Client: A binder has to shield a protein's oily side chains from water without stranding the charged and polar groups between them. How does a 67-residue minibinder manage that on YraA, a putative bacterial cysteine protease?

The target sequence is: MATDLHGKTIAFLAAPEGVEQVELTEPWKAVEQAGGQPRLVSTQSGRLQAFDHLDQADTFPVDTTVDVSDSTEFDALVLPGGVANPDFLRMDEGAVAFVKAFFDAGKPVAAICHAPWTLIEADVVRGRVLTSWPSLRTDLRNAGATWVDEEVKVCDHGNNVLVTSRKPDDLKAFCQAFVEVFKR

The starting binder is: GEEEEALATAKRLWKQSGGDKDVVFDQFMIWFKSRMYKAARAAVEFLEANVPPGPFSKYLRDLRSKV

Consultant: We can compare each variant with the current lead, the best design so far. All structures and changes in binding here are computed, not measured.

Client: Round one makes V23E/Y59F, in the binder's second and fourth helices. What happens?

Consultant: The pair ranks worse. It adds a charge at position 23 and removes a hydroxyl at 59, but neither this variant nor the start can be placed reliably on the target, so contacts offer no explanation.

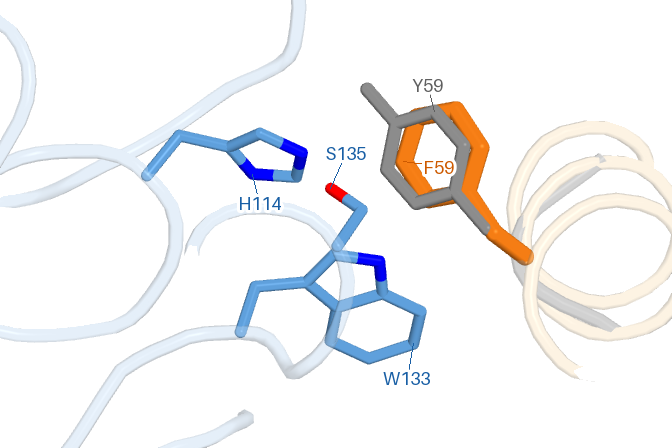
Y59F near target His114, Trp133 and Ser135, with the old binder laid onto the new pose, the old side chain gray, the new one orange and target residues blue. These views use one predicted model apiece and draw its polar contacts as dashes; a bond that most other predictions lack is treated as absent in the text.

Client: What about R35N, in a binder loop?

Consultant: Predicted affinity falls. A long, positive side chain becomes a short, neutral amide, though with both poses uncertain the cause is unclear.

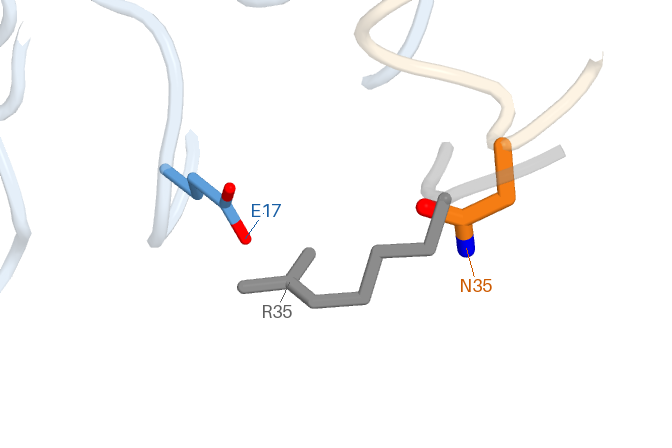
R35N with target Glu17.

Client: And D26L, in helix 2?

Consultant: It ranks worse than the start. Leucine replaces a carboxylate with hydrocarbon, giving up side-chain hydrogen bonding, but there is no dependable pose to interpret.

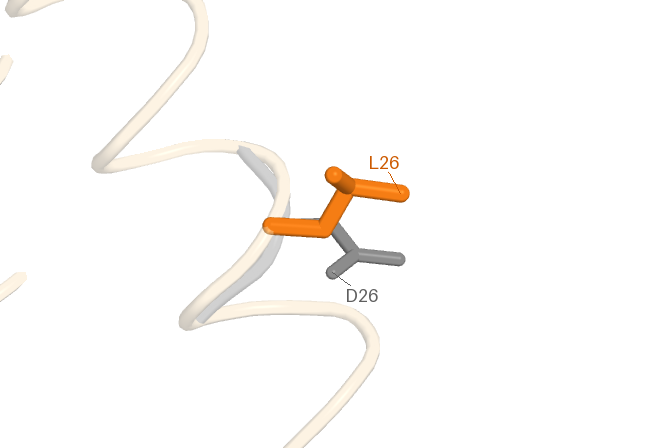
D26L, with the old binder laid onto the new pose and no target residue close enough to draw.

Client: Round four combines I30A/K33V on that helix.

Consultant: Predicted affinity drops, so the start remains the current lead. Both side chains shrink and a positive charge disappears. The placement is still uncertain, and the two effects cannot be separated.

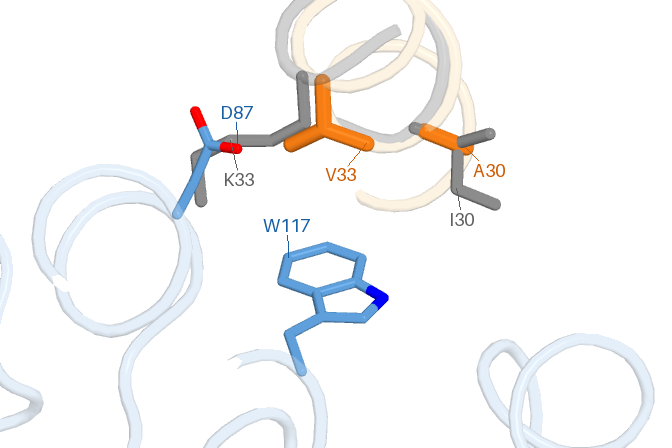
I30A/K33V near target Asp87 and Trp117, with the old binder laid onto the new pose.

Client: How does L63A, in helix 4, fare?

Consultant: It ranks better and becomes the current lead. The binder now takes a credible pose, in which Ala63 just grazes target Leu54. Alanine offers little contact itself, so the gain may come from removing obstructive bulk.

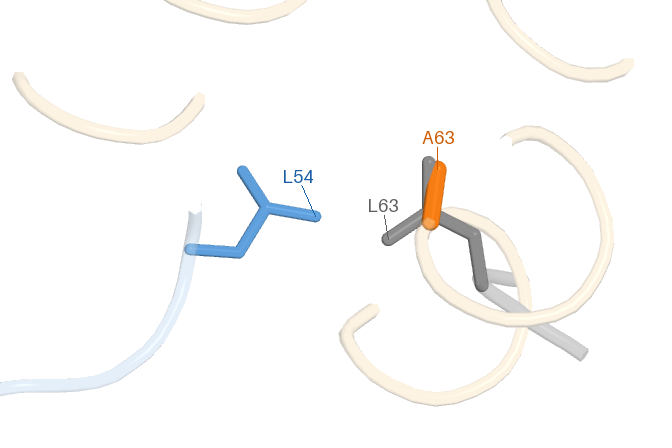
L63A beside target Leu54.

Client: What does A63W do at the same spot?

Consultant: Predicted affinity falls sharply. The light touch on target Leu54 gives way to an uncertain pose for the whole binder. Alanine outranks both leucine and tryptophan, suggesting that space here is limited, and Ala63 stays.

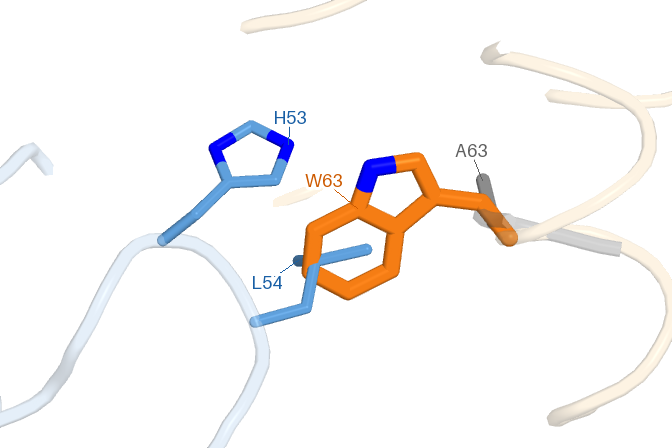
A63W near target His53 and Leu54, with the variant laid onto the earlier design's pose.

Client: Round seven is K33Q, in helix 2.

Consultant: The modelled interface improves greatly, and the edit is kept. Like lysine, Gln33 rests against target Phe51 and Ala84, but its neutral amide also hydrogen-bonds to the backbone of His53 and Ala84, which plausibly anchors the helix. Elsewhere, binder Ile30 gains contact with target Val83, while binder Val23 leaves target Ser135.

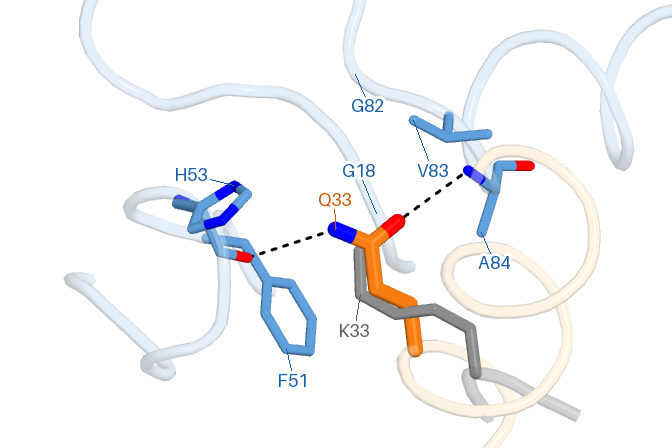
K33Q among target Phe51, His53, Val83 and Ala84.

Client: And S34R, next door?

Consultant: The ranking is about the same, so Ser34 stays. Serine only brushes target Ala84 and Phe88, whereas arginine lies against Phe88 and forms a salt bridge with Asp87. The cost of immobilizing and partly dehydrating arginine may cancel that gain.

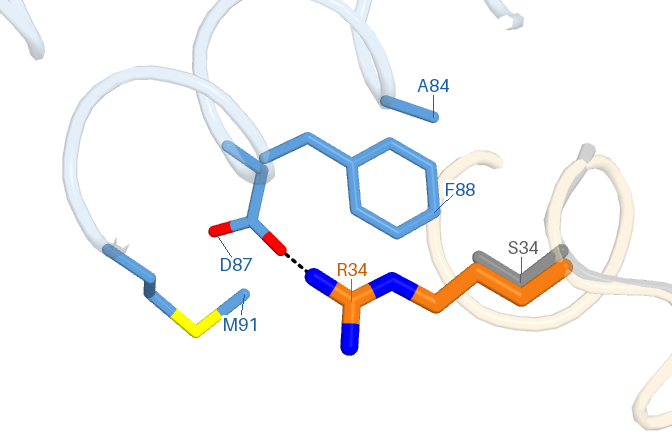
S34R with target Ala84, Asp87, Phe88 and Met91.

Client: What comes of Q33W/A63W?

Consultant: It ranks far worse. No reliable pose remains to compare with Gln33's hydrogen bonds or Ala63's light contact. A63W alone is already very damaging, so this says little about tryptophan at 33.

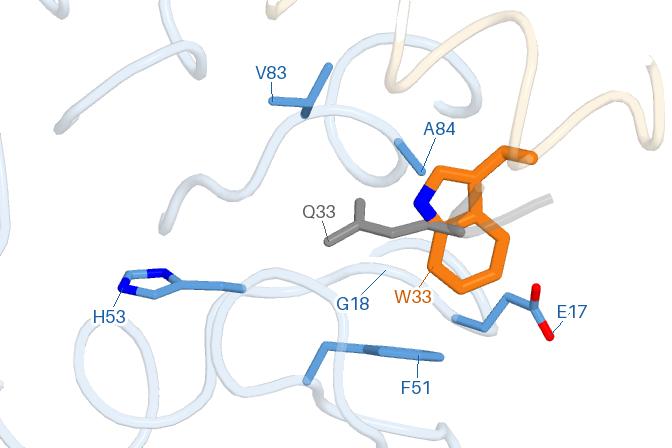
Q33W among target Glu17, Phe51, His53 and Ala84.

Client: Round ten tries Q33Y alone.

Consultant: Predicted affinity falls. Tyrosine keeps the packing against target Phe51 and Ala84 and the hydrogen bond to the His53 backbone, but loses the one to Ala84. Its ring apparently fails to compensate.

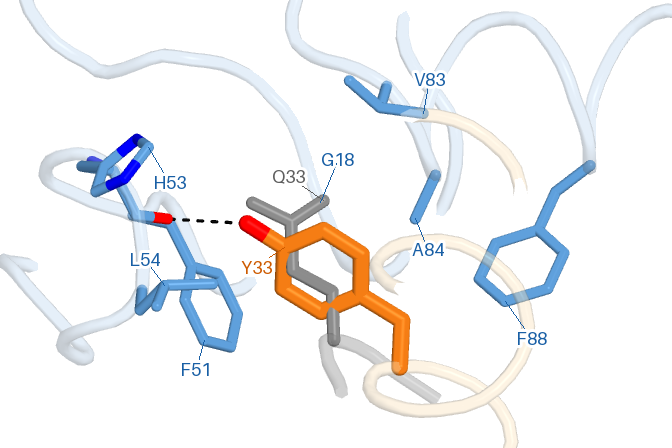
Q33Y among target Phe51, His53, Ala84 and Phe88.

Client: And the neighbouring edits F32W/Q33H?

Consultant: The modelled interface deteriorates. Trp32 retains phenylalanine's contact with target Leu54 and adds a hydrogen bond to its backbone. His33 keeps glutamine's contacts except the hydrogen bond to target Ala84. That loss could matter, but neither edit is isolated.

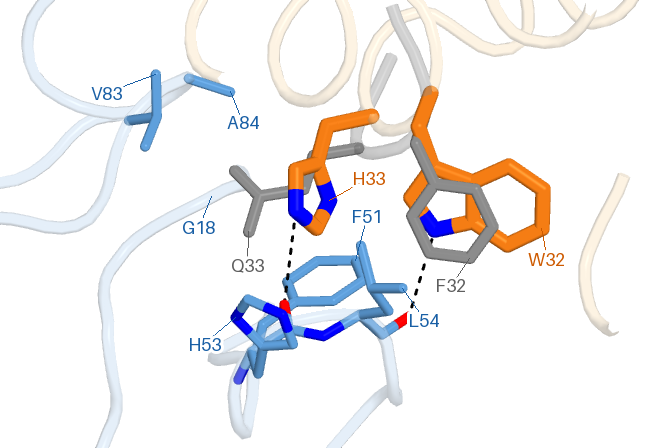
F32W/Q33H with target Phe51, His53, Leu54 and Ala84.

Client: What about I30R, in helix 2?

Consultant: Predicted affinity falls steeply. Ile30 nestles against target Val83, Asp87 and Trp117. Arginine keeps the latter two but brings its positive charge near target Arg90, and repulsion probably unsettles the helix. Target His53 also loses its contact with binder Met29 and its backbone hydrogen bond with binder Gln33.

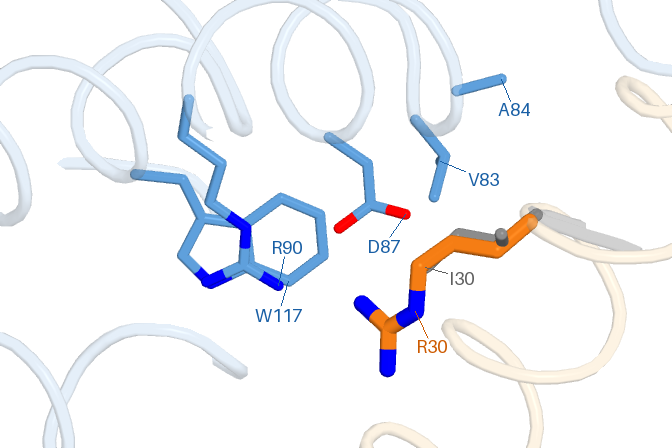
I30R among target Val83, Asp87, Arg90 and Trp117.

Client: Round thirteen is Q33F.

Consultant: It ranks better and becomes the current lead. Phenylalanine gives up the backbone hydrogen bonds but reaches target Glu17 and Gly18 as well as Phe51 and Ala84. Binder Met29 and Ile30 lose contact with target His53 and Val83, respectively. Broader packing seems to outweigh these losses; tyrosine's hydroxyl may hold the same ring in a less useful position.

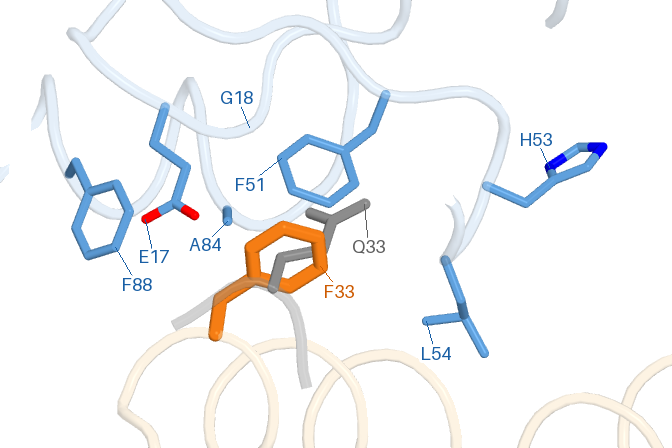
Q33F among target Glu17, Gly18, Phe51 and Ala84.

Client: How about D22A, earlier in helix 2?

Consultant: The modelled interface deteriorates. Asp22 lies against target Trp133, whereas alanine only skims Trp133 and Ser135. A methyl group is probably too short to cover that ring.

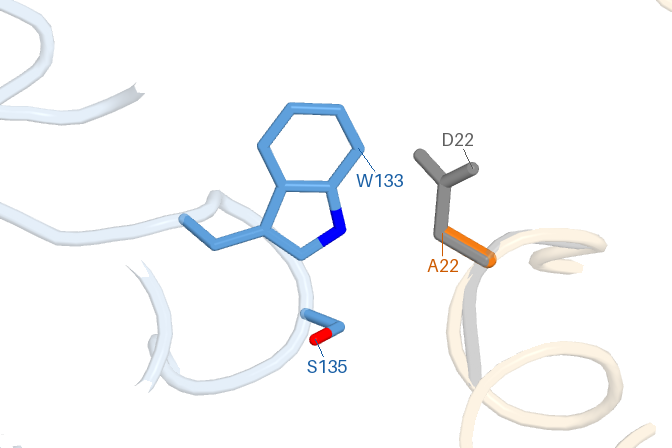
D22A beside target Trp133 and Ser135.

Client: And D26Y, one turn along?

Consultant: It ranks far worse. In the current lead, Asp26 hydrogen-bonds to target His114 and Ser135 and fits against His114 and Trp117. With tyrosine, the pose becomes unreliable. Since leucine also ranks worse here, the site seems to favor a compact hydrogen-bond acceptor.

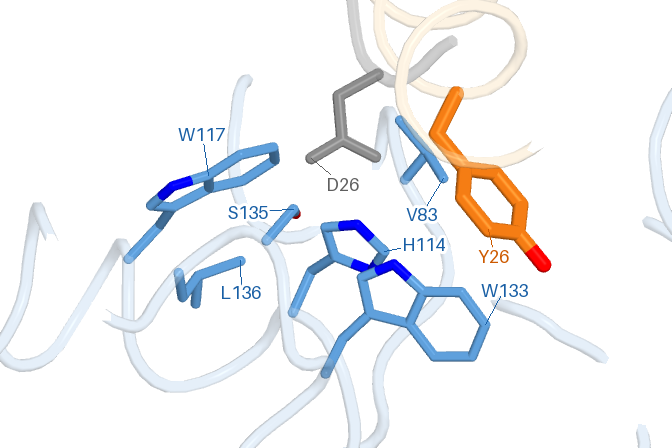
D26Y among target His114, Trp117, Trp133 and Ser135.

Client: Round sixteen pairs I30H/F33Q.

Consultant: Predicted affinity falls. His30 adds a hydrogen bond to target Asp87 and trades contact with Trp117 for Ala84 and Phe88. Gln33 recovers its backbone bonds but loses target Glu17 and Gly18, and binder Met29 regains target His53. Glutamine already ranks below phenylalanine, so histidine's own effect is unclear.

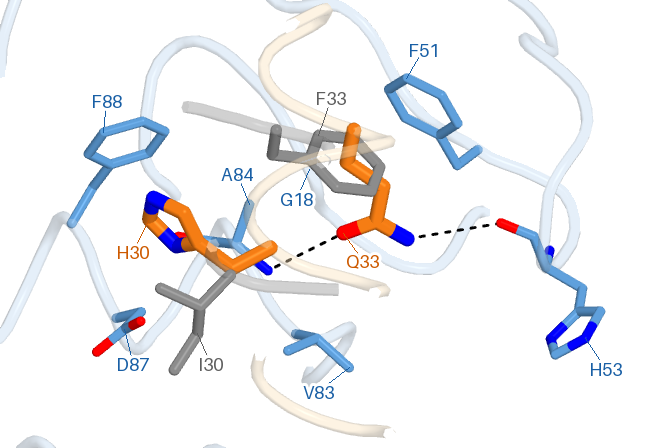
I30H/F33Q with target Phe51, His53, Ala84, Asp87 and Phe88.

Client: What about S34R/D62I, across helices 2 and 4?

Consultant: Predicted affinity rises, and both edits carry forward. Asp62 sits near target Asp55, a like charge; isoleucine removes that pairing and leans on target Leu54. Ser34 has no consistent contact, while Arg34 forms a salt bridge with target Asp87 and touches Met91, though close to positive Arg90.

Binder Phe33 gains target Leu54 and Phe88, and binder Met29 regains target His53, but binder Lys66 loses target Leu54 and its salt bridge with Asp55. The earlier tie for S34R hints that D62I matters more, but that comparison has glutamine at 33, so credit stays with the pair.

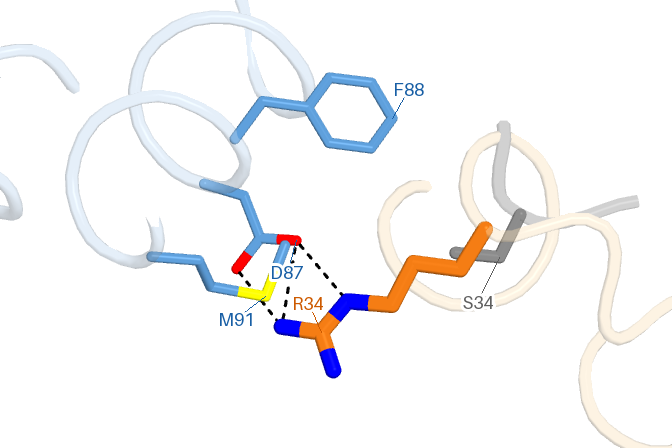
S34R with target Asp87, Phe88 and Met91.

Client: How does F32Y, in helix 2, compare?

Consultant: Predicted affinity is essentially unchanged, and Phe32 stays. Either ring rests on target Leu54, so the hydroxyl seems to add little. Binder Lys66 recovers its contacts, while binder Met29, Phe33 and Lys58 lose theirs with target His53, Leu54 and Asp55, respectively, perhaps an even trade.

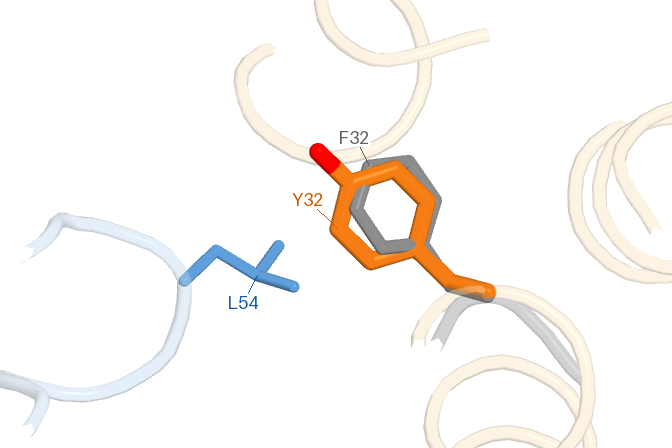
F32Y beside target Leu54.

Client: Which design is best overall?

Consultant: The one from round seventeen, carrying K33F/S34R/D62I/L63A relative to the start. It ranks far better than the start, with a confidently predicted interface.

Its sequence is: GEEEEALATAKRLWKQSGGDKDVVFDQFMIWFFRRMYKAARAAVEFLEANVPPGPFSKYLRIARSKV

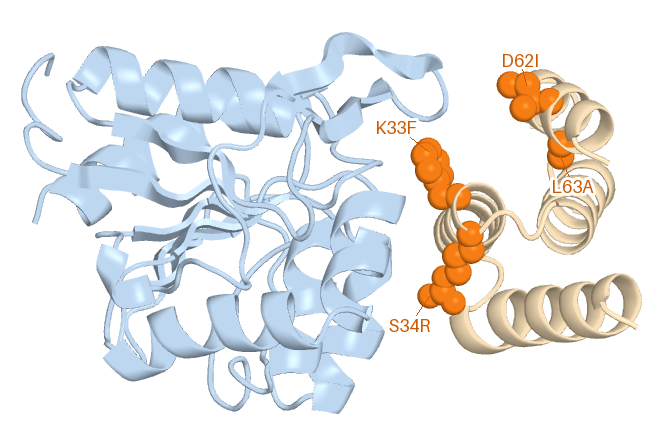
The final complex, with the target pale blue, the binder pale orange and side chains that differ from the start as orange spheres.

Client: So what does this target want from a binder?

Consultant: The predictions favor an interface carried mainly by helix 2. At one end, binder Asp22 covers target Trp133, and compact Asp26 hydrogen-bonds to target His114 and Ser135. Position 30 suits a nonpolar side chain such as isoleucine against target Trp117. Position 33 does best with phenylalanine against target Phe51 and Ala84, with glutamine a lower-ranked polar alternative.

Binder Phe28, Met29, Phe32, Phe33, Tyr59 and Ile62 form a hydrophobic cluster around target Leu54, while position 63 is best kept small. Binder Arg34, Arg35 and Lys58 pair with target Asp87, Glu17 and Asp55, respectively.

The predictions argue against bulk at 63, leucine or tyrosine at 26, trimming 22 to alanine, positive charge at 30 and, less certainly, negative charge at 62. They favor packing and polar contacts that fit together, since an extra hydrogen bond or salt bridge alone does not reliably raise predicted affinity.